# A nanobody on the helical surface of a putative transposase

The surface covered by this nanobody is largely helical and rich in charged side chains. It belongs to a putative transposase from Bacillota, and the sequence used may be a single domain of that protein.

Target sequence: MCQALDIPRSTYYESLTKTESNRDRENREYTDKIRHIHEESKKRYGAPKIHKALEKQGYSISLKRVQRLMRKAGIKSITVKKFRPTASK

Starting nanobody: QVQLVESGGGLVQVGGSLRLSCVVSGSIGTIYRMGWYRQAPGKRREMVADINYRGSTNYAGSVKGRFTISRDNAKKTSYLQMNNVKPEDTGVYYCRLDYLSVYWGQGTQVTVSS

Here is the predicted structure of the unmutated complex.
């Protein structure tokens, strides 16, 4: 049984408003941190390495949230093309 | 290889002032966040103040209005101005950097005497 729509209207409105304002602030702060780590790594760190750096700094943010913030902000790591010498061997 | 050197610690009378400095040397780019933490004997290390590279600051409630953090990005230095010090401000003060890694200084002792 889906009971997701049983939330009282006043609780629902206040929760959404409060959560979105606080989450928007958090997202901006995390995006700034993510952009800085990305730039200082010479744009080489992808989401897993950026996520690990944030964990070391003491932040409890999921890898999925890091990935989502990077997509929203247009932050992409430089892909090092795998170089396979076709003539050697 | 990155080094953090704290200075300016020592003995200070209640109500007095002290200024701590943390100088960063070595091969390091733009430091996102510079901060000060402190630890009294037998207690956990606690945040005192931090400042990001854009100048946004955070303070522990116990020091707000009395302590001021600042930084000089060109000198890779942070400063903690401690005014109106209280006995509970006694402890070892550690500089912290957030960069690609987290770096800590060795600490400088601050002792507030009556």
């Amino acid at each position: 049984m889906c009971q997701a729509l049983d939330i009282p209207r006043s609780t629902y409105y206040e929760s959404l408003t409060k959560t979105e304002s606080n989450r928007d602030r958090e997202n901006r702060e995390y995006t700034d941190k993510i952009r800085h780590i990305h730039e200082e790594s010479k744009k080489r760190y992808g989401a897993p390495k950026i996520h690990k750096a944030l964990e070391k700094q003491g932040y409890s943010i999921s890898l999925k949230r890091v990935q989502r913030l990077m997509r929203k902000a247009g932050i992409k790591s430089i892909t090092v093309k795998k170089f396979r010498p076709t003539a050697s061997k | 290889q990155v080094q953090l050197v704290e200075s300016g610690g020592g003995l200070v009378q209640v109500g007095g002032s002290l200024r701590l400095s943390c100088v960063v040397s070595g091969s390091i780019g733009t430091i996102y966040r510079m901060g000060w933490y402190r630890q009294a004997p037998g207690k956990r290390r606690e945040m005192v103040a931090d400042i990001n590279y854009r100048g946004s600051t955070n303070y522990a409630g116990s020091v707000k209005g009395r302590f001021t953090i600042s930084r000089d990005n060109a000198k890779k230095t942070s400063y903690l101005q401690m005014n109106n010090v209280k006995p509970e401000d006694t402890g070892v003060y550690y500089c912290r950097l957030d960069y690609l890694s987290v770096y800590w200084g060795q600490g400088t002792q601050v002792t507030v005497s009556s």

Residues are numbered sequentially along each chain, without an antibody numbering scheme. On the target, one helical stretch presents Asp32, Lys33, His36, Ile37, Glu40 and Ser41, and another presents Lys56 and Gln57, with Tyr45 and Tyr59 in loops. The binder's CDR1 and CDR2 meet the first stretch, while CDR3 reaches both.

All structures and binding outcomes here are computed, and none has been measured. Each design adds a mutation to the reference, meaning the best design so far, and is compared with it.

## Contacts with target Gln57 and Asp32

Carrying R96I, the binder is probably much weaker than the starting reference. Arg96 in CDR3 hydrogen-bonds to the backbone of target Gln57, which the short, nonpolar isoleucine side chain cannot do. The mutant has no reliable modelled pose, so the lost bond is only an inferred cause.

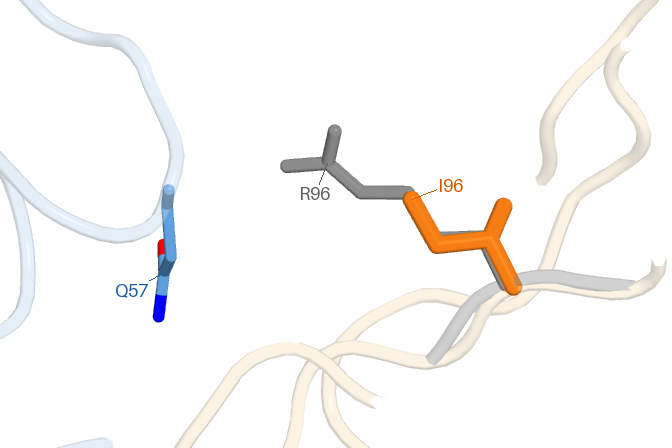
R96I overlaid on the reference pose near target Gln57, with the old side chain gray, the new one orange and target residues blue. Each close-up shows one of several predicted models, with close polar atoms joined by dashes; the text goes by what most predictions agree on, which may be fewer bonds.

For Y32H, the prediction is far worse than for the reference. Tyr32 in CDR1 hydrogen-bonds to target Asp32 and lies against that residue, Lys33 and His36. Histidine keeps a ring but may be too short to do both jobs, and its complex cannot be modelled with confidence.

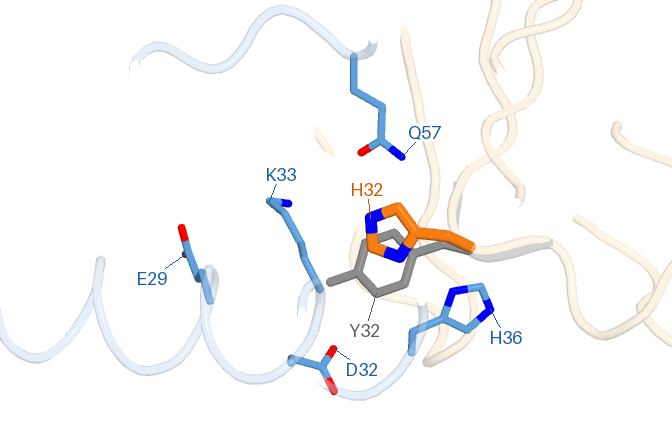
Y32H overlaid on the reference pose, with target Glu29, Asp32, Lys33, His36 and Gln57.

With D98F, the binder is expected to bind much less tightly. Asp98 in CDR3 rests against target Gln57. A bulky, nonpolar ring may fit this polar spot poorly or disturb the loop, although no dependable pose emerges to show either.

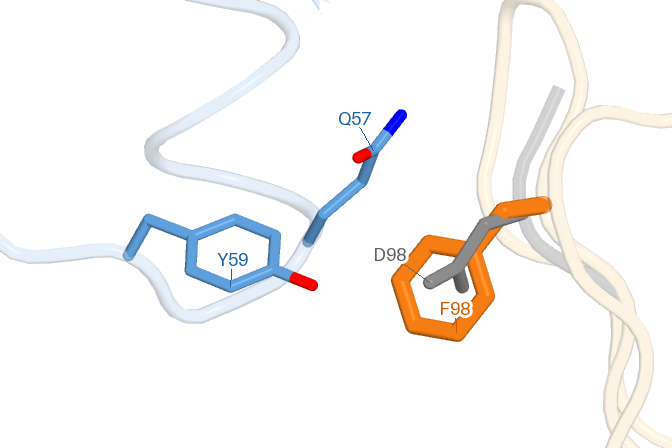
D98F overlaid on the reference pose beside target Gln57 and Tyr59.

Carrying D98P instead, the binder is again probably far weaker, and its placement is uncertain. Proline restricts the backbone and removes its amide hydrogen. Both replacements discard a small, charged side chain, which suggests that aspartate supports the shape of CDR3 as well as touching target Gln57.

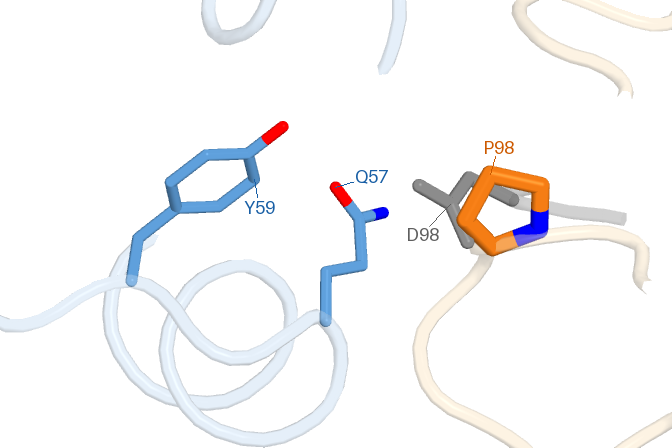
D98P overlaid on the reference pose beside target Gln57 and Tyr59.

## Contacts around target Glu40

The computed outcome of L100S is much worse than the reference. Leu100 in CDR3 nestles against target Ile37, Glu40, Ser41 and Tyr45, a patch that offers nonpolar surface on an otherwise polar face. The mutant's pose is unresolved, but a small, polar serine would presumably leave much of this patch uncovered.

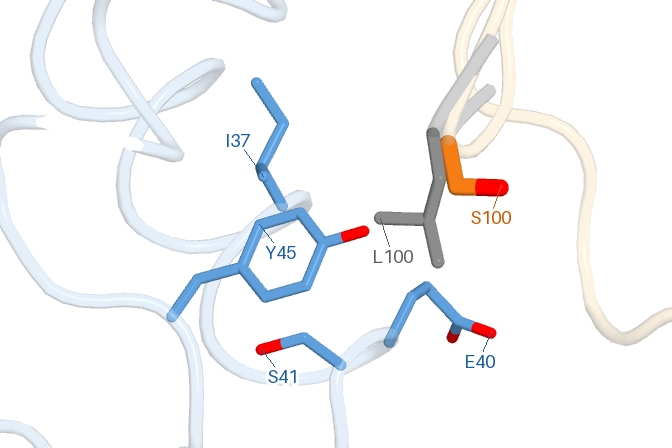
L100S overlaid on the reference pose among target Ile37, Glu40, Ser41 and Tyr45.

With Y99R, binding is expected to be far weaker. Tyr99 in CDR3 links the two target helices, hydrogen-bonding to and leaning on Glu40 while its backbone bonds to Gln57. Arginine could in principle pair with the glutamate, yet no convincing complex is predicted. Opposite charge seems a poor substitute for the shape of the ring.

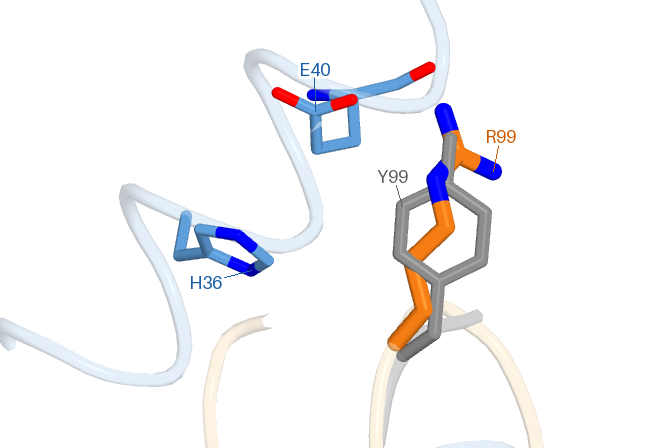
Y99R overlaid on the reference pose near target His36 and Glu40.

Carrying T30S, the binder is probably stronger than the reference. Thr30 in CDR1 hydrogen-bonds through its backbone to target His36 and Glu40. Serine keeps both bonds and adds another to His36, while binder Tyr53 gains one to target Asp32. Removing the branching methyl group may let the loop settle more closely against the helix. This design becomes the reference.

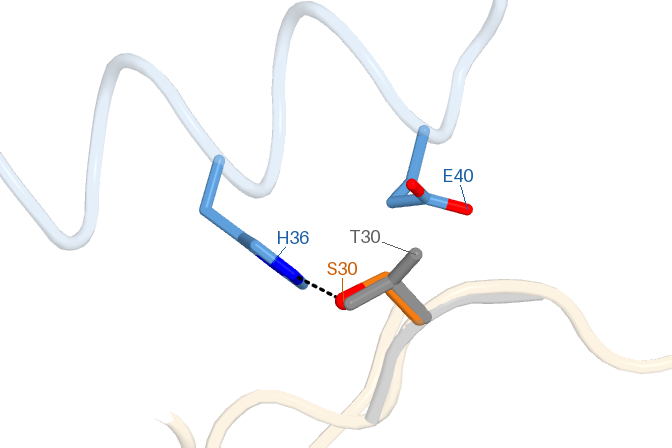
T30S beside target His36 and Glu40.

## The base of CDR3 and the tyrosines

For R96L, the prediction is far worse than for the new reference, and no pose can be trusted. Leucine branches differently from isoleucine, but it is equally unable to replace the hydrogen bond from binder Arg96 to the backbone of target Gln57. Together the two mutations suggest a need for a long, polar donor.

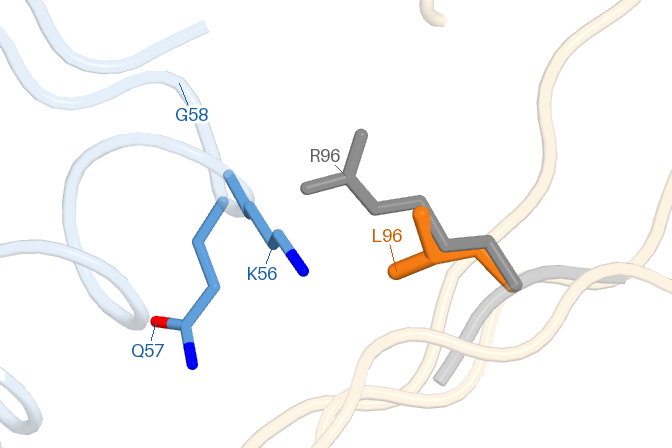
R96L overlaid on the reference pose near target Lys56, Gln57 and Gly58.

With Y53N, the binder is expected to hold much less tightly. In the reference, Tyr53 of CDR2 hydrogen-bonds to target Asp32 and sits against His36. Asparagine loses the bond and only grazes the histidine. Although polar, it appears too short to span the gap.

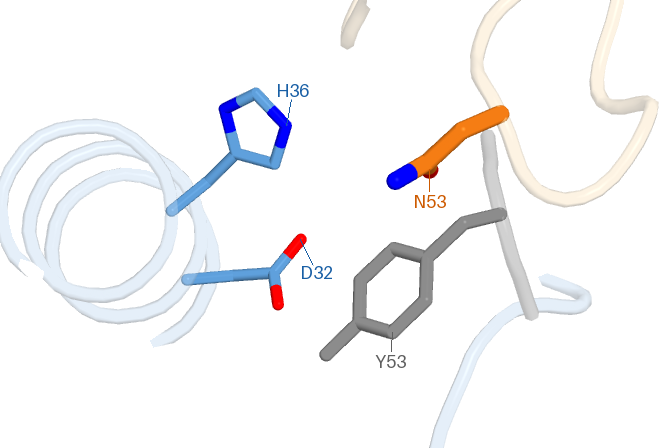
Y53N beside target Asp32 and His36.

Carrying Y99L, the binder is probably much weaker. Leucine offers nonpolar bulk but has neither the flat ring nor the hydroxyl that binder Tyr99 presents to target Glu40. Its position in the complex is uncertain, though the outcome implies that hydrophobicity alone is insufficient.

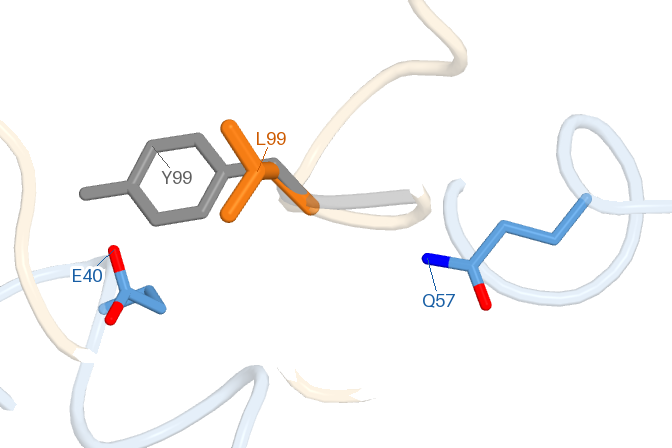
Y99L with target Glu40 and Gln57.

Y99N is also computed to be far worse than the reference, with no settled pose. Asparagine can donate a hydrogen bond but has little reach or packing surface. Since charged, nonpolar and small polar replacements all fare badly, the contact with target Glu40 probably depends on ring and hydroxyl together.

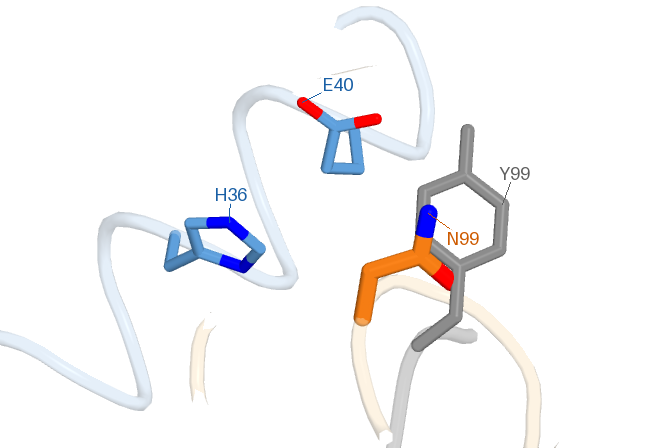
Y99N with target His36 and Glu40.

With Y32Q, binding is expected to weaken greatly, and the model finds no secure placement. Glutamine might still bond to target Asp32, but it lacks the broad face that binder Tyr32 lays against Lys33 and His36. Taken with the histidine result, this points to a need for tyrosine's full size and reach.

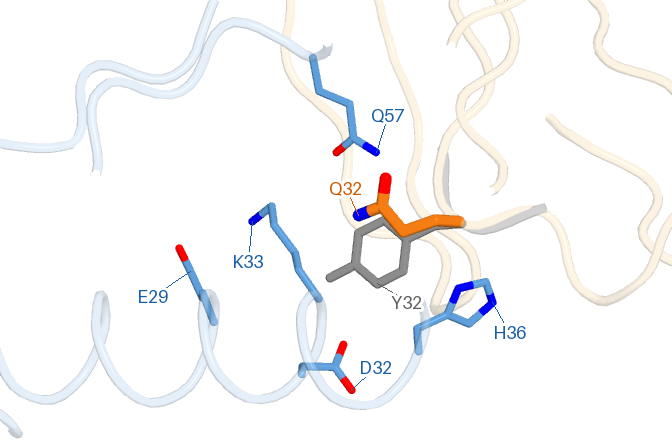
Y32Q overlaid on the reference pose, with target Glu29, Asp32, Lys33, His36 and Gln57.

## Along the three binding loops

Carrying G29Y, the binder is probably far weaker than the reference. Gly29 in CDR1 only brushes target Glu40, and the mutant yields no reliable pose, so contacts explain little. A large ring may crowd the neighbouring bonds of binder Ser30, or the loop may need glycine's backbone freedom.

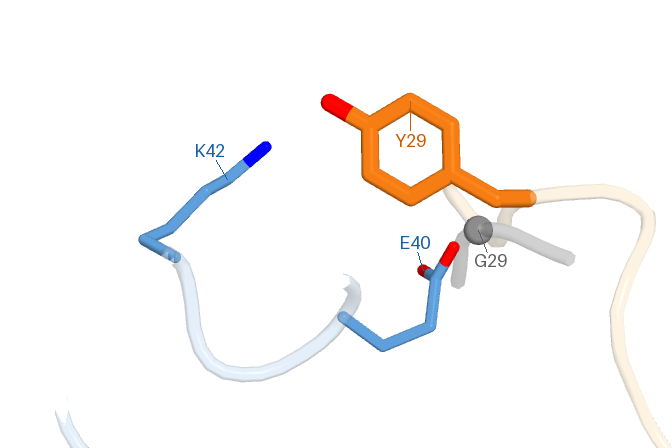
G29Y overlaid on the reference pose near target Glu40 and Lys42.

For S101E, the prediction is better than for the reference. Ser101 in CDR3 has no consistent contact with the target, whereas glutamate forms a salt bridge with target Lys56. Its length and negative charge appear to recruit a new partner without sacrificing an existing one. This design, which retains T30S, becomes the reference.

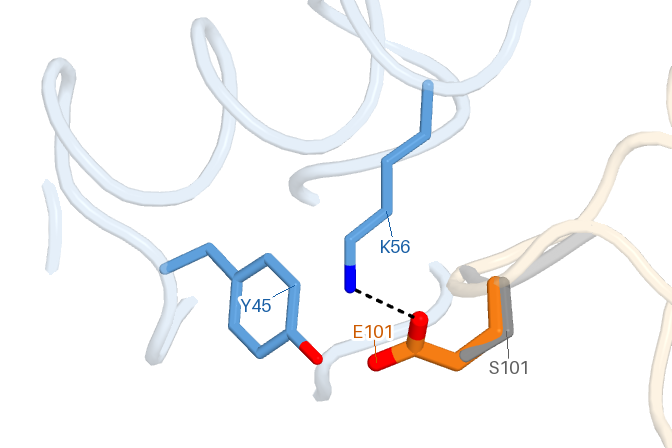
S101E with target Tyr45 and Lys56.

With I31L, the binder is expected to bind much less tightly, and its pose becomes uncertain. Ile31 in CDR1 makes only glancing contact with target His36, which does not explain so large an effect. The branching of isoleucine may help position its neighbours, binder Ser30 and Tyr32.

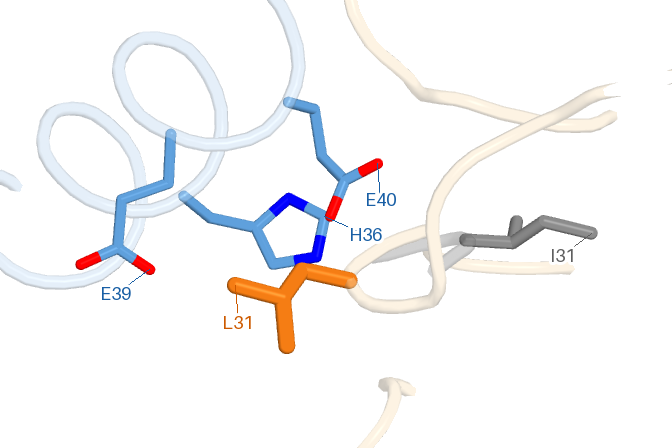
I31L overlaid on the reference pose near target His36, Glu39 and Glu40.

Carrying S30R, the binder is probably about as strong as the reference. Arginine keeps the backbone bonds to target His36 and Glu40, but exchanges serine's extra bond to His36 for a salt bridge with target Glu39. The gain and loss seem to cancel, and serine is retained.

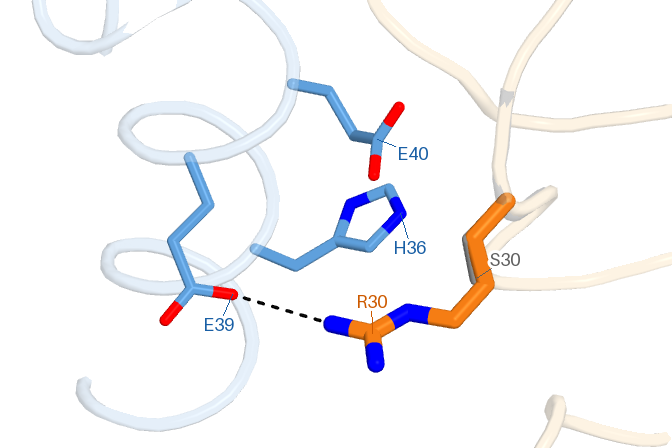
S30R with target His36, Glu39 and Glu40.

The computed result for R54Y is far worse than the reference. Arg54 in CDR2 forms a salt bridge with target Asp32, whereas tyrosine makes no lasting contact. Binder Tyr32 and Tyr53 also lose their hydrogen bonds to Asp32, and binder Ser30 loses its extra bond to target His36. The salt bridge therefore seems to steady a wider network.

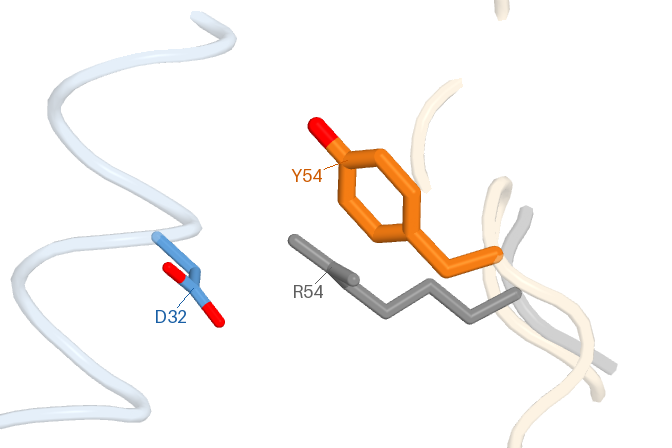
R54Y beside target Asp32.

With L100T, binding is expected to be much weaker, and the complex is poorly defined. Threonine has one more methyl group than serine but remains shorter and more polar than leucine. Both results suggest that the patch around target Ile37 and Tyr45 needs a sizeable hydrophobic side chain.

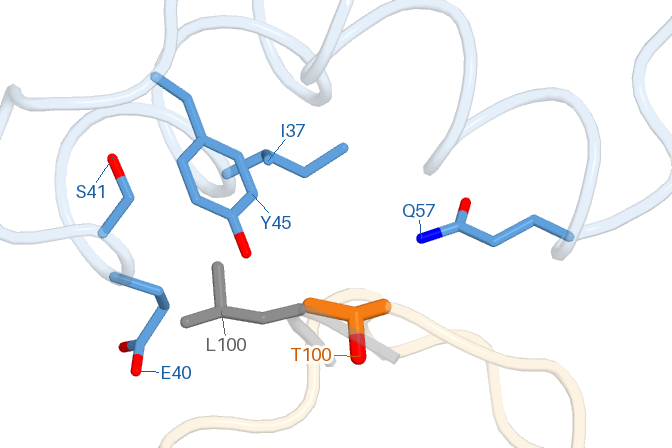
L100T among target Ile37, Glu40, Ser41, Tyr45 and Gln57.

## The interface as a whole

The best design is T30S+S101E. It is predicted to bind far better than the starting nanobody, although its modelled interface is only moderately confident.

Final sequence: QVQLVESGGGLVQVGGSLRLSCVVSGSIGSIYRMGWYRQAPGKRREMVADINYRGSTNYAGSVKGRFTISRDNAKKTSYLQMNNVKPEDTGVYYCRLDYLEVYWGQGTQVTVSS

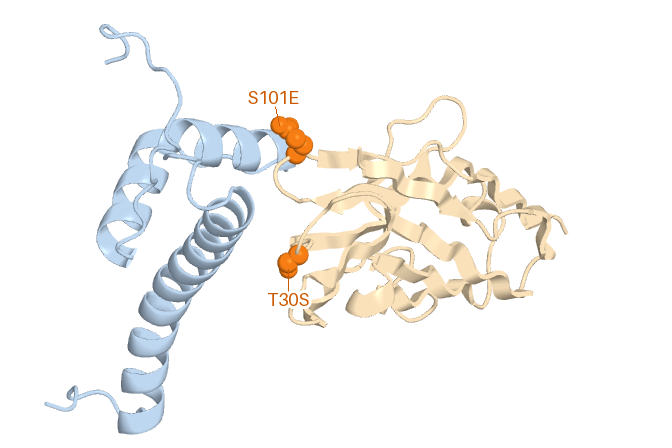
The final complex, with the target pale blue, the binder pale orange and the side chains that differ from the start as orange spheres.

Around target Asp32 and His36, the predictions favor a cluster of long side chains that donate hydrogen bonds: binder Tyr32 and Tyr53, supported by the positive charge of Arg54. In CDR3 they favor Tyr99 against target Glu40, hydrophobic Leu100 on the Ile37 and Tyr45 patch, and Arg96 and Asp98 beside target Gln57.

The modelled gains come from small additions to these contacts. Binder position 30 favors serine over threonine, with arginine about as good as serine, and position 101 favors a glutamate that reaches target Lys56.

The predictions argue against replacing the tyrosines, putting small polar residues in place of Leu100, or exchanging the binder's charged contacts for uncharged ones. They also favor keeping binder Gly29 and Ile31, which make little contact with the target but may shape the loop that does.